The target was a predicted nucleotidyltransferase from Eubacteriales.

Target sequence: MKIDESISFLEGTTKTFIAEKIQYLISRIPDLEYIILFGSYARTEQTIKSDIDLMAITSCIPDRLLRGDLCSEFDEENIDLVFYDIETFRNSECLLVSQVKKEGIVLWKKK

Starting antibody Fv, with heavy (HC) and light (LC) chains each numbered sequentially: VH: QVQLVQSGAEVKKPGASVKVSCKASGYTFTSDYISWVRQAPGQGLEWMGVIWSDGDTIYAQKLQGRVTMTTDTSTSTAYMELRSLRSDDTAVYYCARFDFVGFDVWGQGTTVTVSS VL: DIQMTQSPSSLSASVGDRVTITCRASEDIKDFLSWYQQKPGKAPKLLIYAAYKLQTGVPSRFSGSGSGTDFTLTISSLQPEDFATYYCQQIHRGVTFGQGTKLEIK

Predicted complex (target, then binder):
Amino acid sequence: MKIDESISFLEGTTKTFIAEKIQYLISRIPDLEYIILFGSYARTEQTIKSDIDLMAITSCIPDRLLRGDLCSEFDEENIDLVFYDIETFRNSECLLVSQVKKEGIVLWKKK
Amino acid sequence: QVQLVQSGAEVKKPGASVKVSCKASGYTFTSDYISWVRQAPGQGLEWMGVIWSDGDTIYAQKLQGRVTMTTDTSTSTAYMELRSLRSDDTAVYYCARFDFVGFDVWGQGTTVTVSS
Amino acid sequence: DIQMTQSPSSLSASVGDRVTITCRASEDIKDFLSWYQQKPGKAPKLLIYAAYKLQTGVPSRFSGSGSGTDFTLTISSLQPEDFATYYCQQIHRGVTFGQGTKLEIK
């Protein structure tokens, strides 16, 4: 796991916070393949009011209840959590995929 | 505050070109996608294309060859130029930021009227 | 191109009503569906992204559901400020908007 390499540009407290959230997601999501940082934090443009934007890439999208619970828990801590399936990232015609390839930071990848 | 501010209304004749500007403020214009969307009077929204701050573009197929999108990162401004104007290009033209989640910030719109 | 078809094209409703607007894609677009609200003379406003995620600042009476080809926007209790035109949008392959659903006060 290369979490420290991927987020070394962040301040120590924020880095520790994100690392803990990554471990939590790994424990809660059985089909997790990637966790990607995006948005202002990935561009190093964050302000004190910026949300942390995380994308969970899964081989099988979690059921609606689990997604809802996780999104709600993370919203309370100012983290915008979104879920996508891994096959989505083969679609070069998708605007989201193009943006992730240009500026997303892989925080965690399944071995 | 994140804002996109567009240039003012334009009146053009058929065959002319129009260039609409879209100035960003309240964030760094280095990695965003700026998309352009138009809306003819009484009609729905039509996507025109997208540009990154690095100059990469994707245009809607029906506009390929008539549209050019550019950026000037020193002024945080995106531009859309539509050439060989026709009366059915009369519309309100919007710029919008795409930031992974959708088009989350929109400009106020620029009315372009093409009439003889 | 992926075509997005909304139903109904227009609809009249009263304050307090539950309103449902549907959007059908011509092919599987996974969860790459957004909903926008547009009031006359104004730019569109993002309501829902990723089919079900509520954009920051959007009232909780709005919700989105569906996946694949069939999607729904629901307003649980219509308010006077919800009079507008609503658009769905796919970003799975290129970008396509639905034709719009005009919501009028009865």
């Amino acid at each position: 796991m290369k979490i420290d390499e991927s987020i070394s540009f962040l301040e120590g407290t924020t880095k520790t916070f994100i690392a803990e959230k990554i471990q939590y997601l790994i424990s809660r999501i059985p089909d997790l393949e990637y966790i990607i940082l995006f948005g202002s934090y990935a561009r190093t443009e964050q302000t004190i009011k910026s949300d942390i934007d995380l994308m969970a890439i899964t081989s099988c999208i979690p059921d609606r209840l689990l997604r809802g619970d996780l999104c709600s828990e993370f919203d309370e801590e100012n983290i915008d959590l979104v879920f996508y399936d891994i096959e989505t990232f083969r679609n070069s015609e998708c605007l989201l995929v193009s943006q992730v390839k240009k500026e997303g930071i892989v925080l965690w990848k399944k071995k | 505050q994140v804002q996109l501010v567009q240039s003012g209304a334009e009146v053009k004749k058929p065959g002319a070109s129009v260039k609409v500007s879209c100035k960003a403020s309240g964030y760094t214009f280095t990695s965003d996608y700026i998309s352009w969307v138009r809306q003819a009077p009484g009609q729905g929204l039509e996507w025109m294309g997208v540009i990154w701050s690095d100059g990469d573009t994707i245009y809607a197929q029906k506009l390929q060859g008539r549209v050019t999108m550019t950026t000037d990162t020193s002024t945080s401004t995106a531009y859309m130029e539509l050439r060989s104007l026709r009366s059915d290009d009369t519309a309100v033209y919007y710029c919008a930021r795409f930031d992974f989640v959708g088009f989350d910030v929109w400009g106020q719109g620029t009315t372009v009227t093409v009439s003889s | 191109d992926i075509q997005m078809t909304q139903s109904p094209s227009s609809l009249s409703a009263s304050v307090g009503d539950r309103v449902t607007i549907t959007c059908r894609a011509s092919e599987d677009i996974k969860d790459f569906l957004s909903w926008y609200q547009q009031k006359p003379g104004k730019a569109p406003k993002l309501l829902i992204y990723a089919a079900y995620k509520l954009q920051t600042g959007v009232p909780s009476r709005f919700s989105g559901s569906g996946s694949g080809t069939d999607f729904t926007l629901t307003i649980s209790s219509l308010q006077p400020e919800d009079f507008a035109t609503y658009y769905c949008q796919q970003i799975h392959r290129g970008v396509t908007f639905g034709q719009g659903t005009k919501l009028e006060i009865k």

None of these antibodies was made or assayed, so all structures and effects on binding are computed predictions.

The first mutant, LC K30L, was predicted to bind worse than the starting design, which remained the baseline. The lysine, in CDR-L1, had only grazed target D85 and T88. The mutant could not be placed reliably on the target, so its contacts offered no explanation.

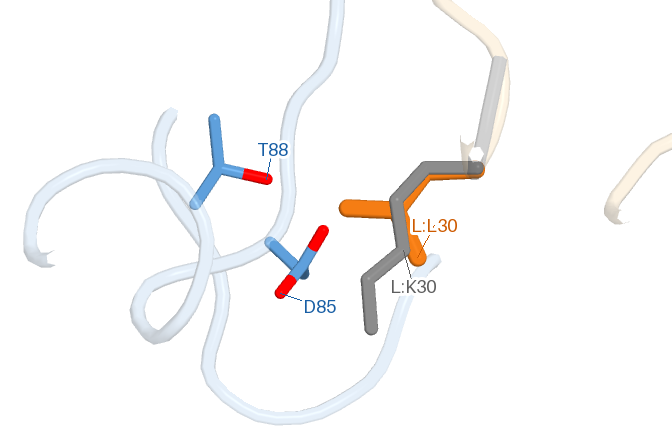
LC K30L overlaid on the earlier pose near target D85 and T88, with the old side chain gray, the new one orange and target residues blue. These views use one predicted model apiece and draw its polar contacts as dashes; the discussion ignores those that don't recur across predictions.

Pairing HC F100K with LC K30L increased predicted affinity. The CDR-H3 phenylalanine had rested against target F38, L96, Q99, V100 and E103. In a shifted pose, the lysine formed salt bridges with target D53 and D80, while LC L30 merely brushed target F83. Since LC K30L alone had been unfavorable, the gain probably came from placing a positive charge among these carboxylates. Both substitutions entered the baseline.

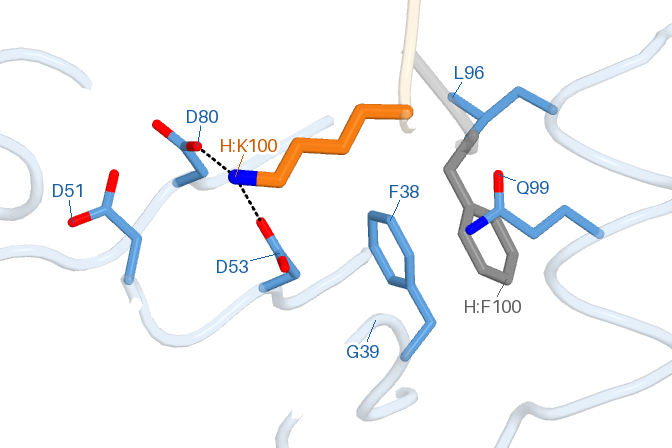
HC F100K with target F38, D51, D53, D80, L96 and Q99.

HC Y33N was predicted to boost binding further and was carried forward. The CDR-H1 tyrosine had lain against target Q99 and hydrogen-bonded to target E103. Asparagine instead hydrogen-bonded to Q99, although HC S31 lost its bond to target E45. A short amide, able to donate and accept hydrogen bonds, may have suited the glutamine better than a bulky ring.

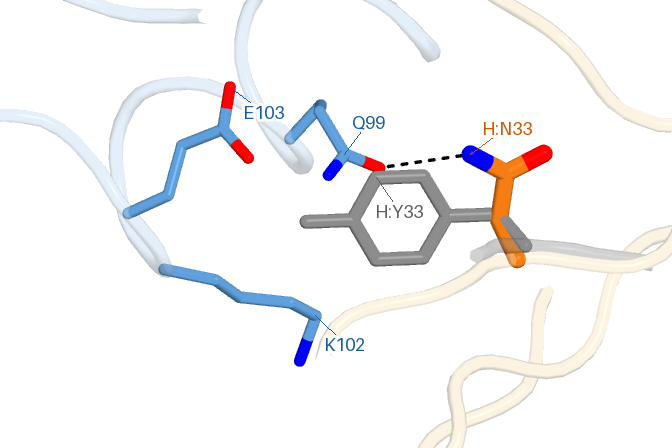
HC Y33N with target Q99, K102 and E103.

A mutant combining HC S31I, HC F103Y and LC R93K was predicted to bind far more weakly than this baseline. The isoleucine lacked even the serine's faint contacts, either ring at HC 103 sat against target L95, and LC K93 just reached target C94. Elsewhere, LC Y49 lost its hydrogen bond to target D80. These modest changes did not readily explain so large a drop.

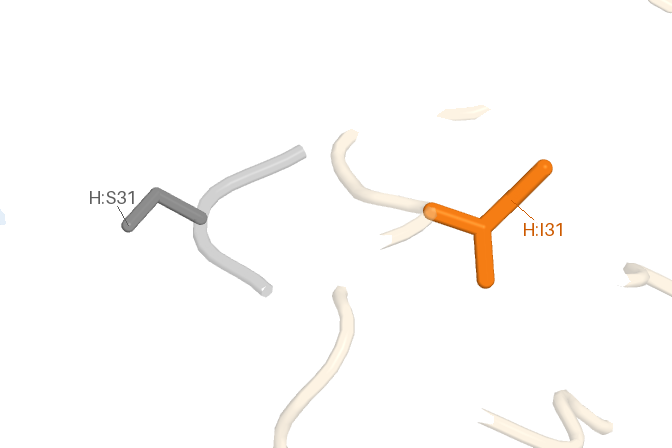
HC S31I, with the old binder overlaid on the new pose and no target residue near enough to draw.

With LC H92M, R93K and G94L together in CDR-L3, predicted affinity increased. LC H92 had leaned on target T88, whereas methionine lay against target Y84 and made a backbone-to-backbone hydrogen bond with target C94. LC K93 formed a salt bridge with target E93, where the arginine had held no stable contact, and LC L94 turned glycine's slight touch on E93 into another bond between backbones. The loop apparently fitted this stretch more closely, though no single substitution could be credited. All three joined the baseline.

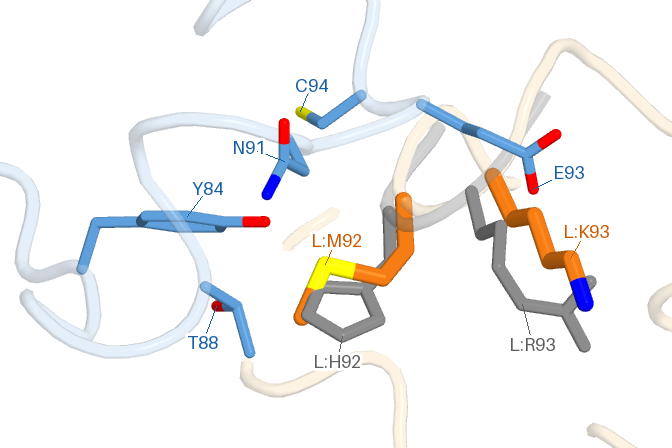
LC H92M and R93K with target Y84, T88, N91, E93 and C94.

HC S31N with HC G102R was predicted to diminish binding greatly. HC 31 exchanged a backbone hydrogen bond to target Q99 for a bond to target E45, while neither glycine nor arginine at HC 102 had a lasting partner. HC N33 and HC W52 also lost their bonds to Q99. Disruption of this polar network may have outweighed the new contacts, including a bond from the HC K100 backbone to Q99.

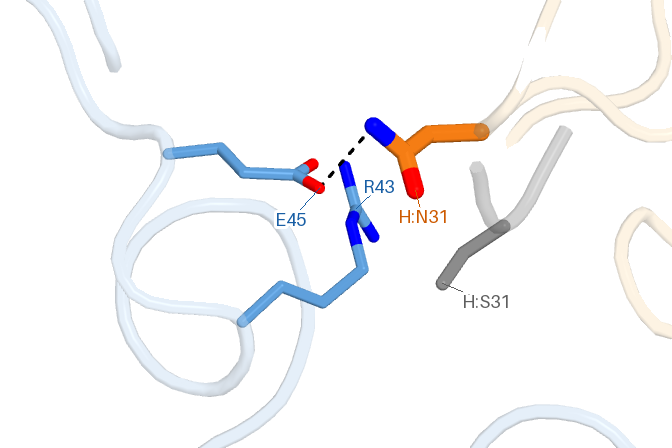
HC S31N near target R43 and E45, with the old binder overlaid on the new pose.

Predicted affinity decreased when HC S31N was combined with HC D32S and LC F32L. This time HC 31 kept its backbone bond to target Q99, and HC 32 stayed out of contact. LC F32 had covered target V82, Y84, C94 and L96, but leucine reached only Y84. Poorer coverage of this hydrophobic patch was a plausible cause.

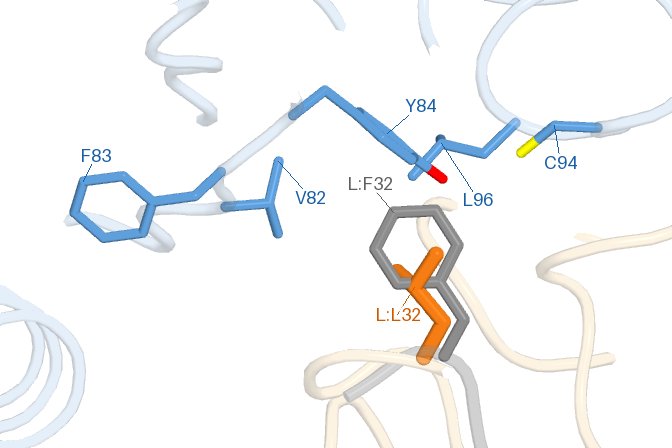
LC F32L with target V82, F83, Y84, C94 and L96.

LC Y52F left predicted affinity about the same, and the baseline kept its tyrosine. That CDR-L2 residue had skimmed target C71, and phenylalanine settled against it more fully. Neither the hydroxyl nor the closer packing seemed to matter much.

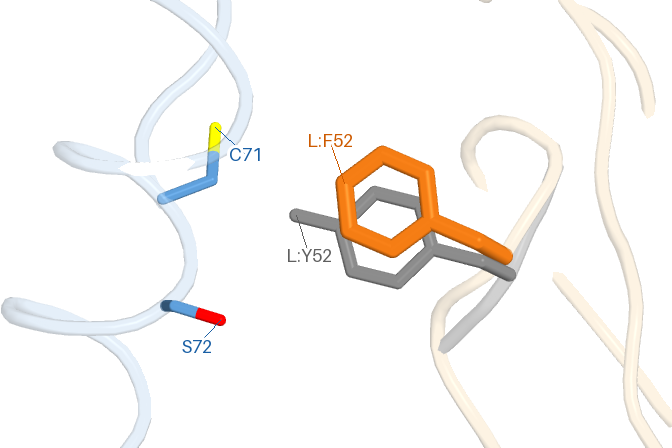
LC Y52F beside target C71 and S72.

At the same position, LC Y52D was predicted to bind worse. Aspartate made no persistent contact, and the hydrogen bond from LC S67 to target R67 disappeared, as did the packing of LC F32 against target V82. Together with the phenylalanine result, this suggested that the site near target C71 accepted a neutral ring more readily than a short, charged side chain.

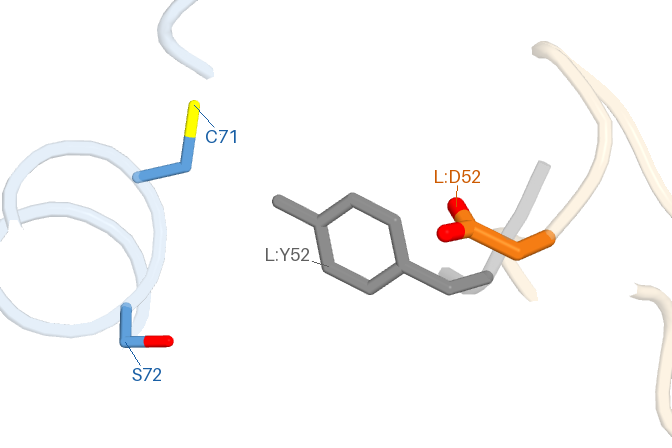
LC Y52D beside target C71 and S72.

Combining LC F32L with LC Y52D also decreased predicted affinity relative to the baseline. Leucine retained target Y84 and L96 but gave up V82 and C94, and aspartate again found no partner. A new salt bridge between HC D99 and target R43 apparently could not make up for removing the rings.

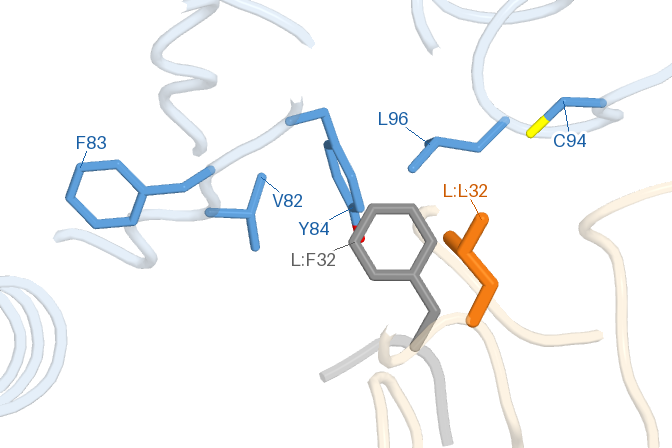
LC F32L and the surrounding target residues V82, Y84, C94 and L96.

The mutant carrying HC S31N, LC F32L and LC V95S was predicted to bind about as well as the baseline and was not adopted. LC L32 again held only target Y84 and L96, and LC S95, like valine, scarcely met target L95. HC N31 kept the backbone bond to target Q99 and added packing against target E103, while HC D99 paired with target R43. Such gains may have offset the smaller leucine, but the contacts did not establish how.

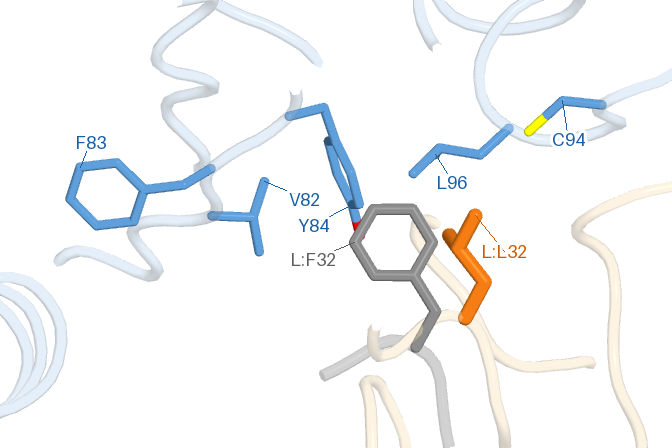
LC F32L shown against target V82, F83, Y84, C94 and L96.

HC D56F plus LC L94F produced a large decrease in predicted affinity. In CDR-H2, a salt bridge to target K102 gave way to simple packing, which could not balance the lysine's charge. LC F94 preserved the backbone bond to target E93 and added contact with it. HC S31, N33 and W52 all lost their hydrogen bonds to target Q99, although CDR-H3 made new ones, so the damage may have extended beyond the salt bridge.

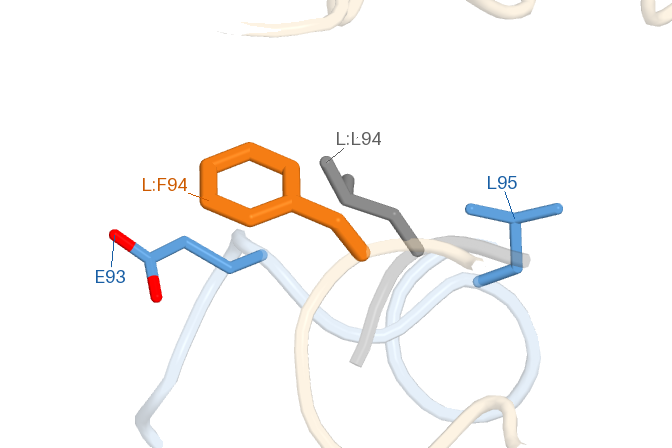
LC L94F with target E93 and L95.

Together, LC Y49R, I91L and L94Q were predicted to diminish binding sharply. At framework position LC 49, arginine replaced a hydrogen bond to target D80 with a salt bridge. However, LC 91 no longer nestled against target L95, LC 94 lost its backbone bond to target E93, and HC S31, N33 and W52 lost their bonds to target Q99. An attractive charge pair seemed a poor trade for these losses.

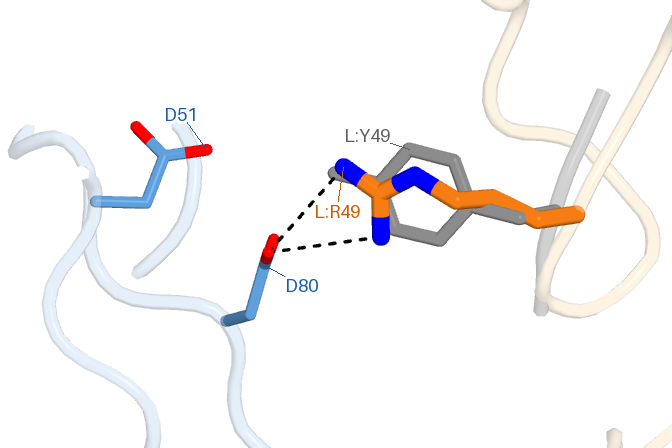
LC Y49R with target D51 and D80.

The mutant with HC S31D and HC W52F was predicted to bind much worse. Aspartate gave up the backbone bond to target Q99 and lay against target R43 and E45, where the glutamate could repel it. Phenylalanine kept the tryptophan's contacts with target S98 and K102 but not L95, and, lacking the indole NH, made no hydrogen bond to Q99. Either substitution could have contributed.

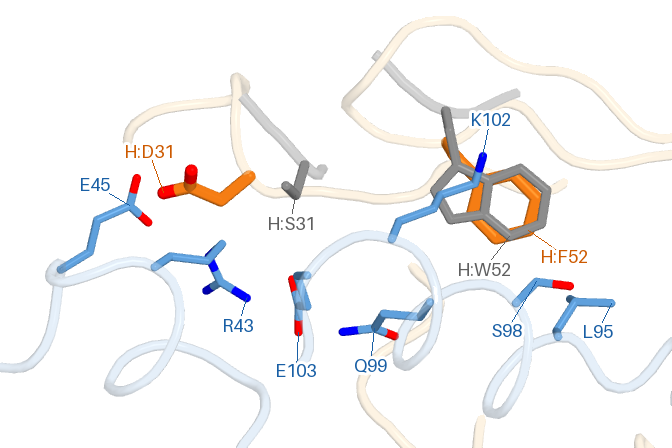
HC W52F and S31D with target R43, E45, L95, S98, Q99 and K102.

Predicted affinity fell steeply with HC W52S and HC V101W. Serine hydrogen-bonded to target K102 but lost the broad contact with target L95, S98 and K102, along with the bond to Q99. The new tryptophan at HC 101 reached target V82, whereas valine had only grazed target L96. Added bulk in CDR-H3 apparently did not replace what the CDR-H2 ring had supplied.

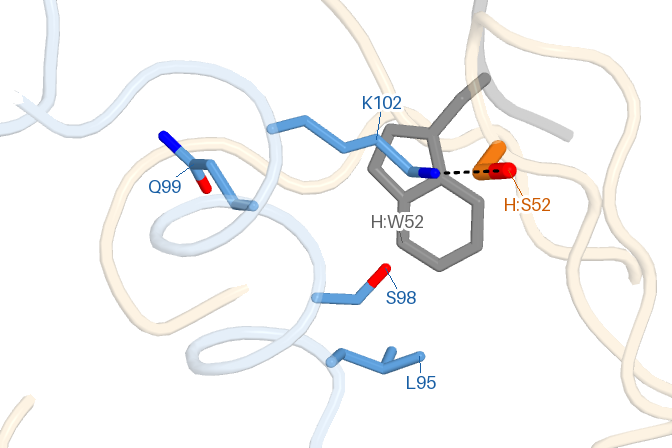
HC W52S with target L95, S98, Q99 and K102.

On its own, LC F32L was predicted to bind more weakly. Leucine kept target Y84 but let go of V82, C94 and L96. CDR-L3 loosened too: LC M92 lost its contacts with target Y84 and C94, and LC K93 its salt bridge to target E93. This single substitution suggested that the flat ring both covered the hydrophobic patch and helped seat the neighboring loop, although one earlier combination had tolerated its removal.

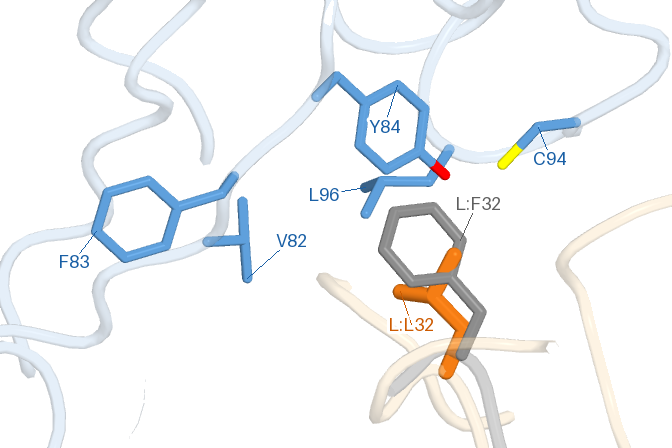
LC F32L next to target V82, F83, Y84, C94 and L96.

Introducing HC Y27D, HC V101L and LC I91V decreased predicted affinity. HC 27 had no regular target contact before or after, HC L101 sat more firmly against target L96 than valine had, and LC V91 still met target L95. Meanwhile, HC K100 switched a salt bridge from target D53 to D51, and HC F98 came away from target Q99. A rearranged CDR-H3 may have been responsible, but the substitutions were not separated.

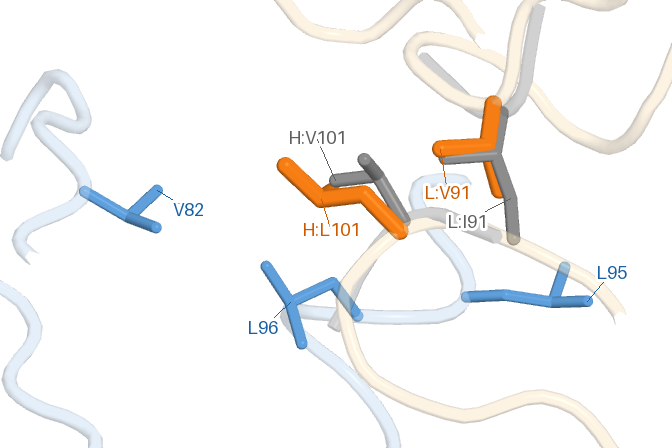
LC I91V and HC V101L with target V82, L95 and L96.

The best design overall carried HC Y33N and F100K with LC K30L, H92M, R93K and G94L. It was predicted to bind far more tightly than the starting antibody, and its interface was modelled with confidence.

Final sequence: VH: QVQLVQSGAEVKKPGASVKVSCKASGYTFTSDNISWVRQAPGQGLEWMGVIWSDGDTIYAQKLQGRVTMTTDTSTSTAYMELRSLRSDDTAVYYCARFDKVGFDVWGQGTTVTVSS VL: DIQMTQSPSSLSASVGDRVTITCRASEDILDFLSWYQQKPGKAPKLLIYAAYKLQTGVPSRFSGSGSGTDFTLTISSLQPEDFATYYCQQIMKLVTFGQGTKLEIK

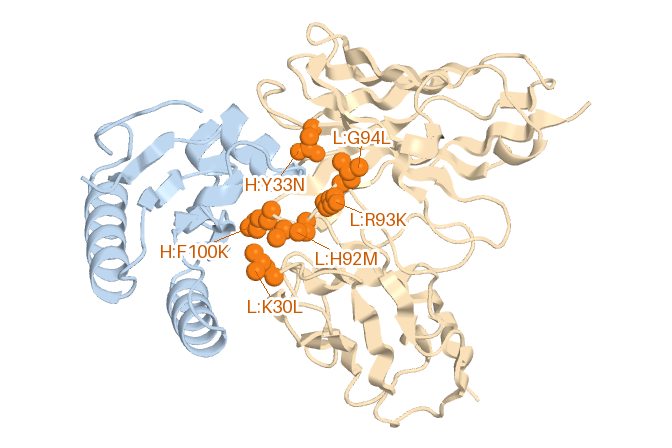
The whole final complex, with the target pale blue, the binder pale orange and side chains that differ from the start as orange spheres.

For this target, the predictions favored a hydrophobic center surrounded by matched polar groups. Aromatic HC W47, W52 and F98, with aliphatic HC V50 and LC I91, gathered around target L95, while the ring of LC F32 covered target V82, Y84, C94 and L96. Target Q99 was best served by a small amide at HC 33, alongside hydrogen bonds from HC W52 and the HC S31 backbone. In CDR-L3, methionine, lysine and leucine at LC 92 to 94 were favored as a group, pairing backbones with target E93 and C94.

The preferred charges were lysine at HC 100 facing target D53 and D80, supported by LC K53, and aspartates at HC 54 and 56 facing target K102 and at LC 31 facing target R67. The predictions generally argued against shrinking the rings at LC 32 or HC 52, placing aspartate at LC 52 or near target E45, and trading the hydrogen bonds around target Q99 for new contacts elsewhere.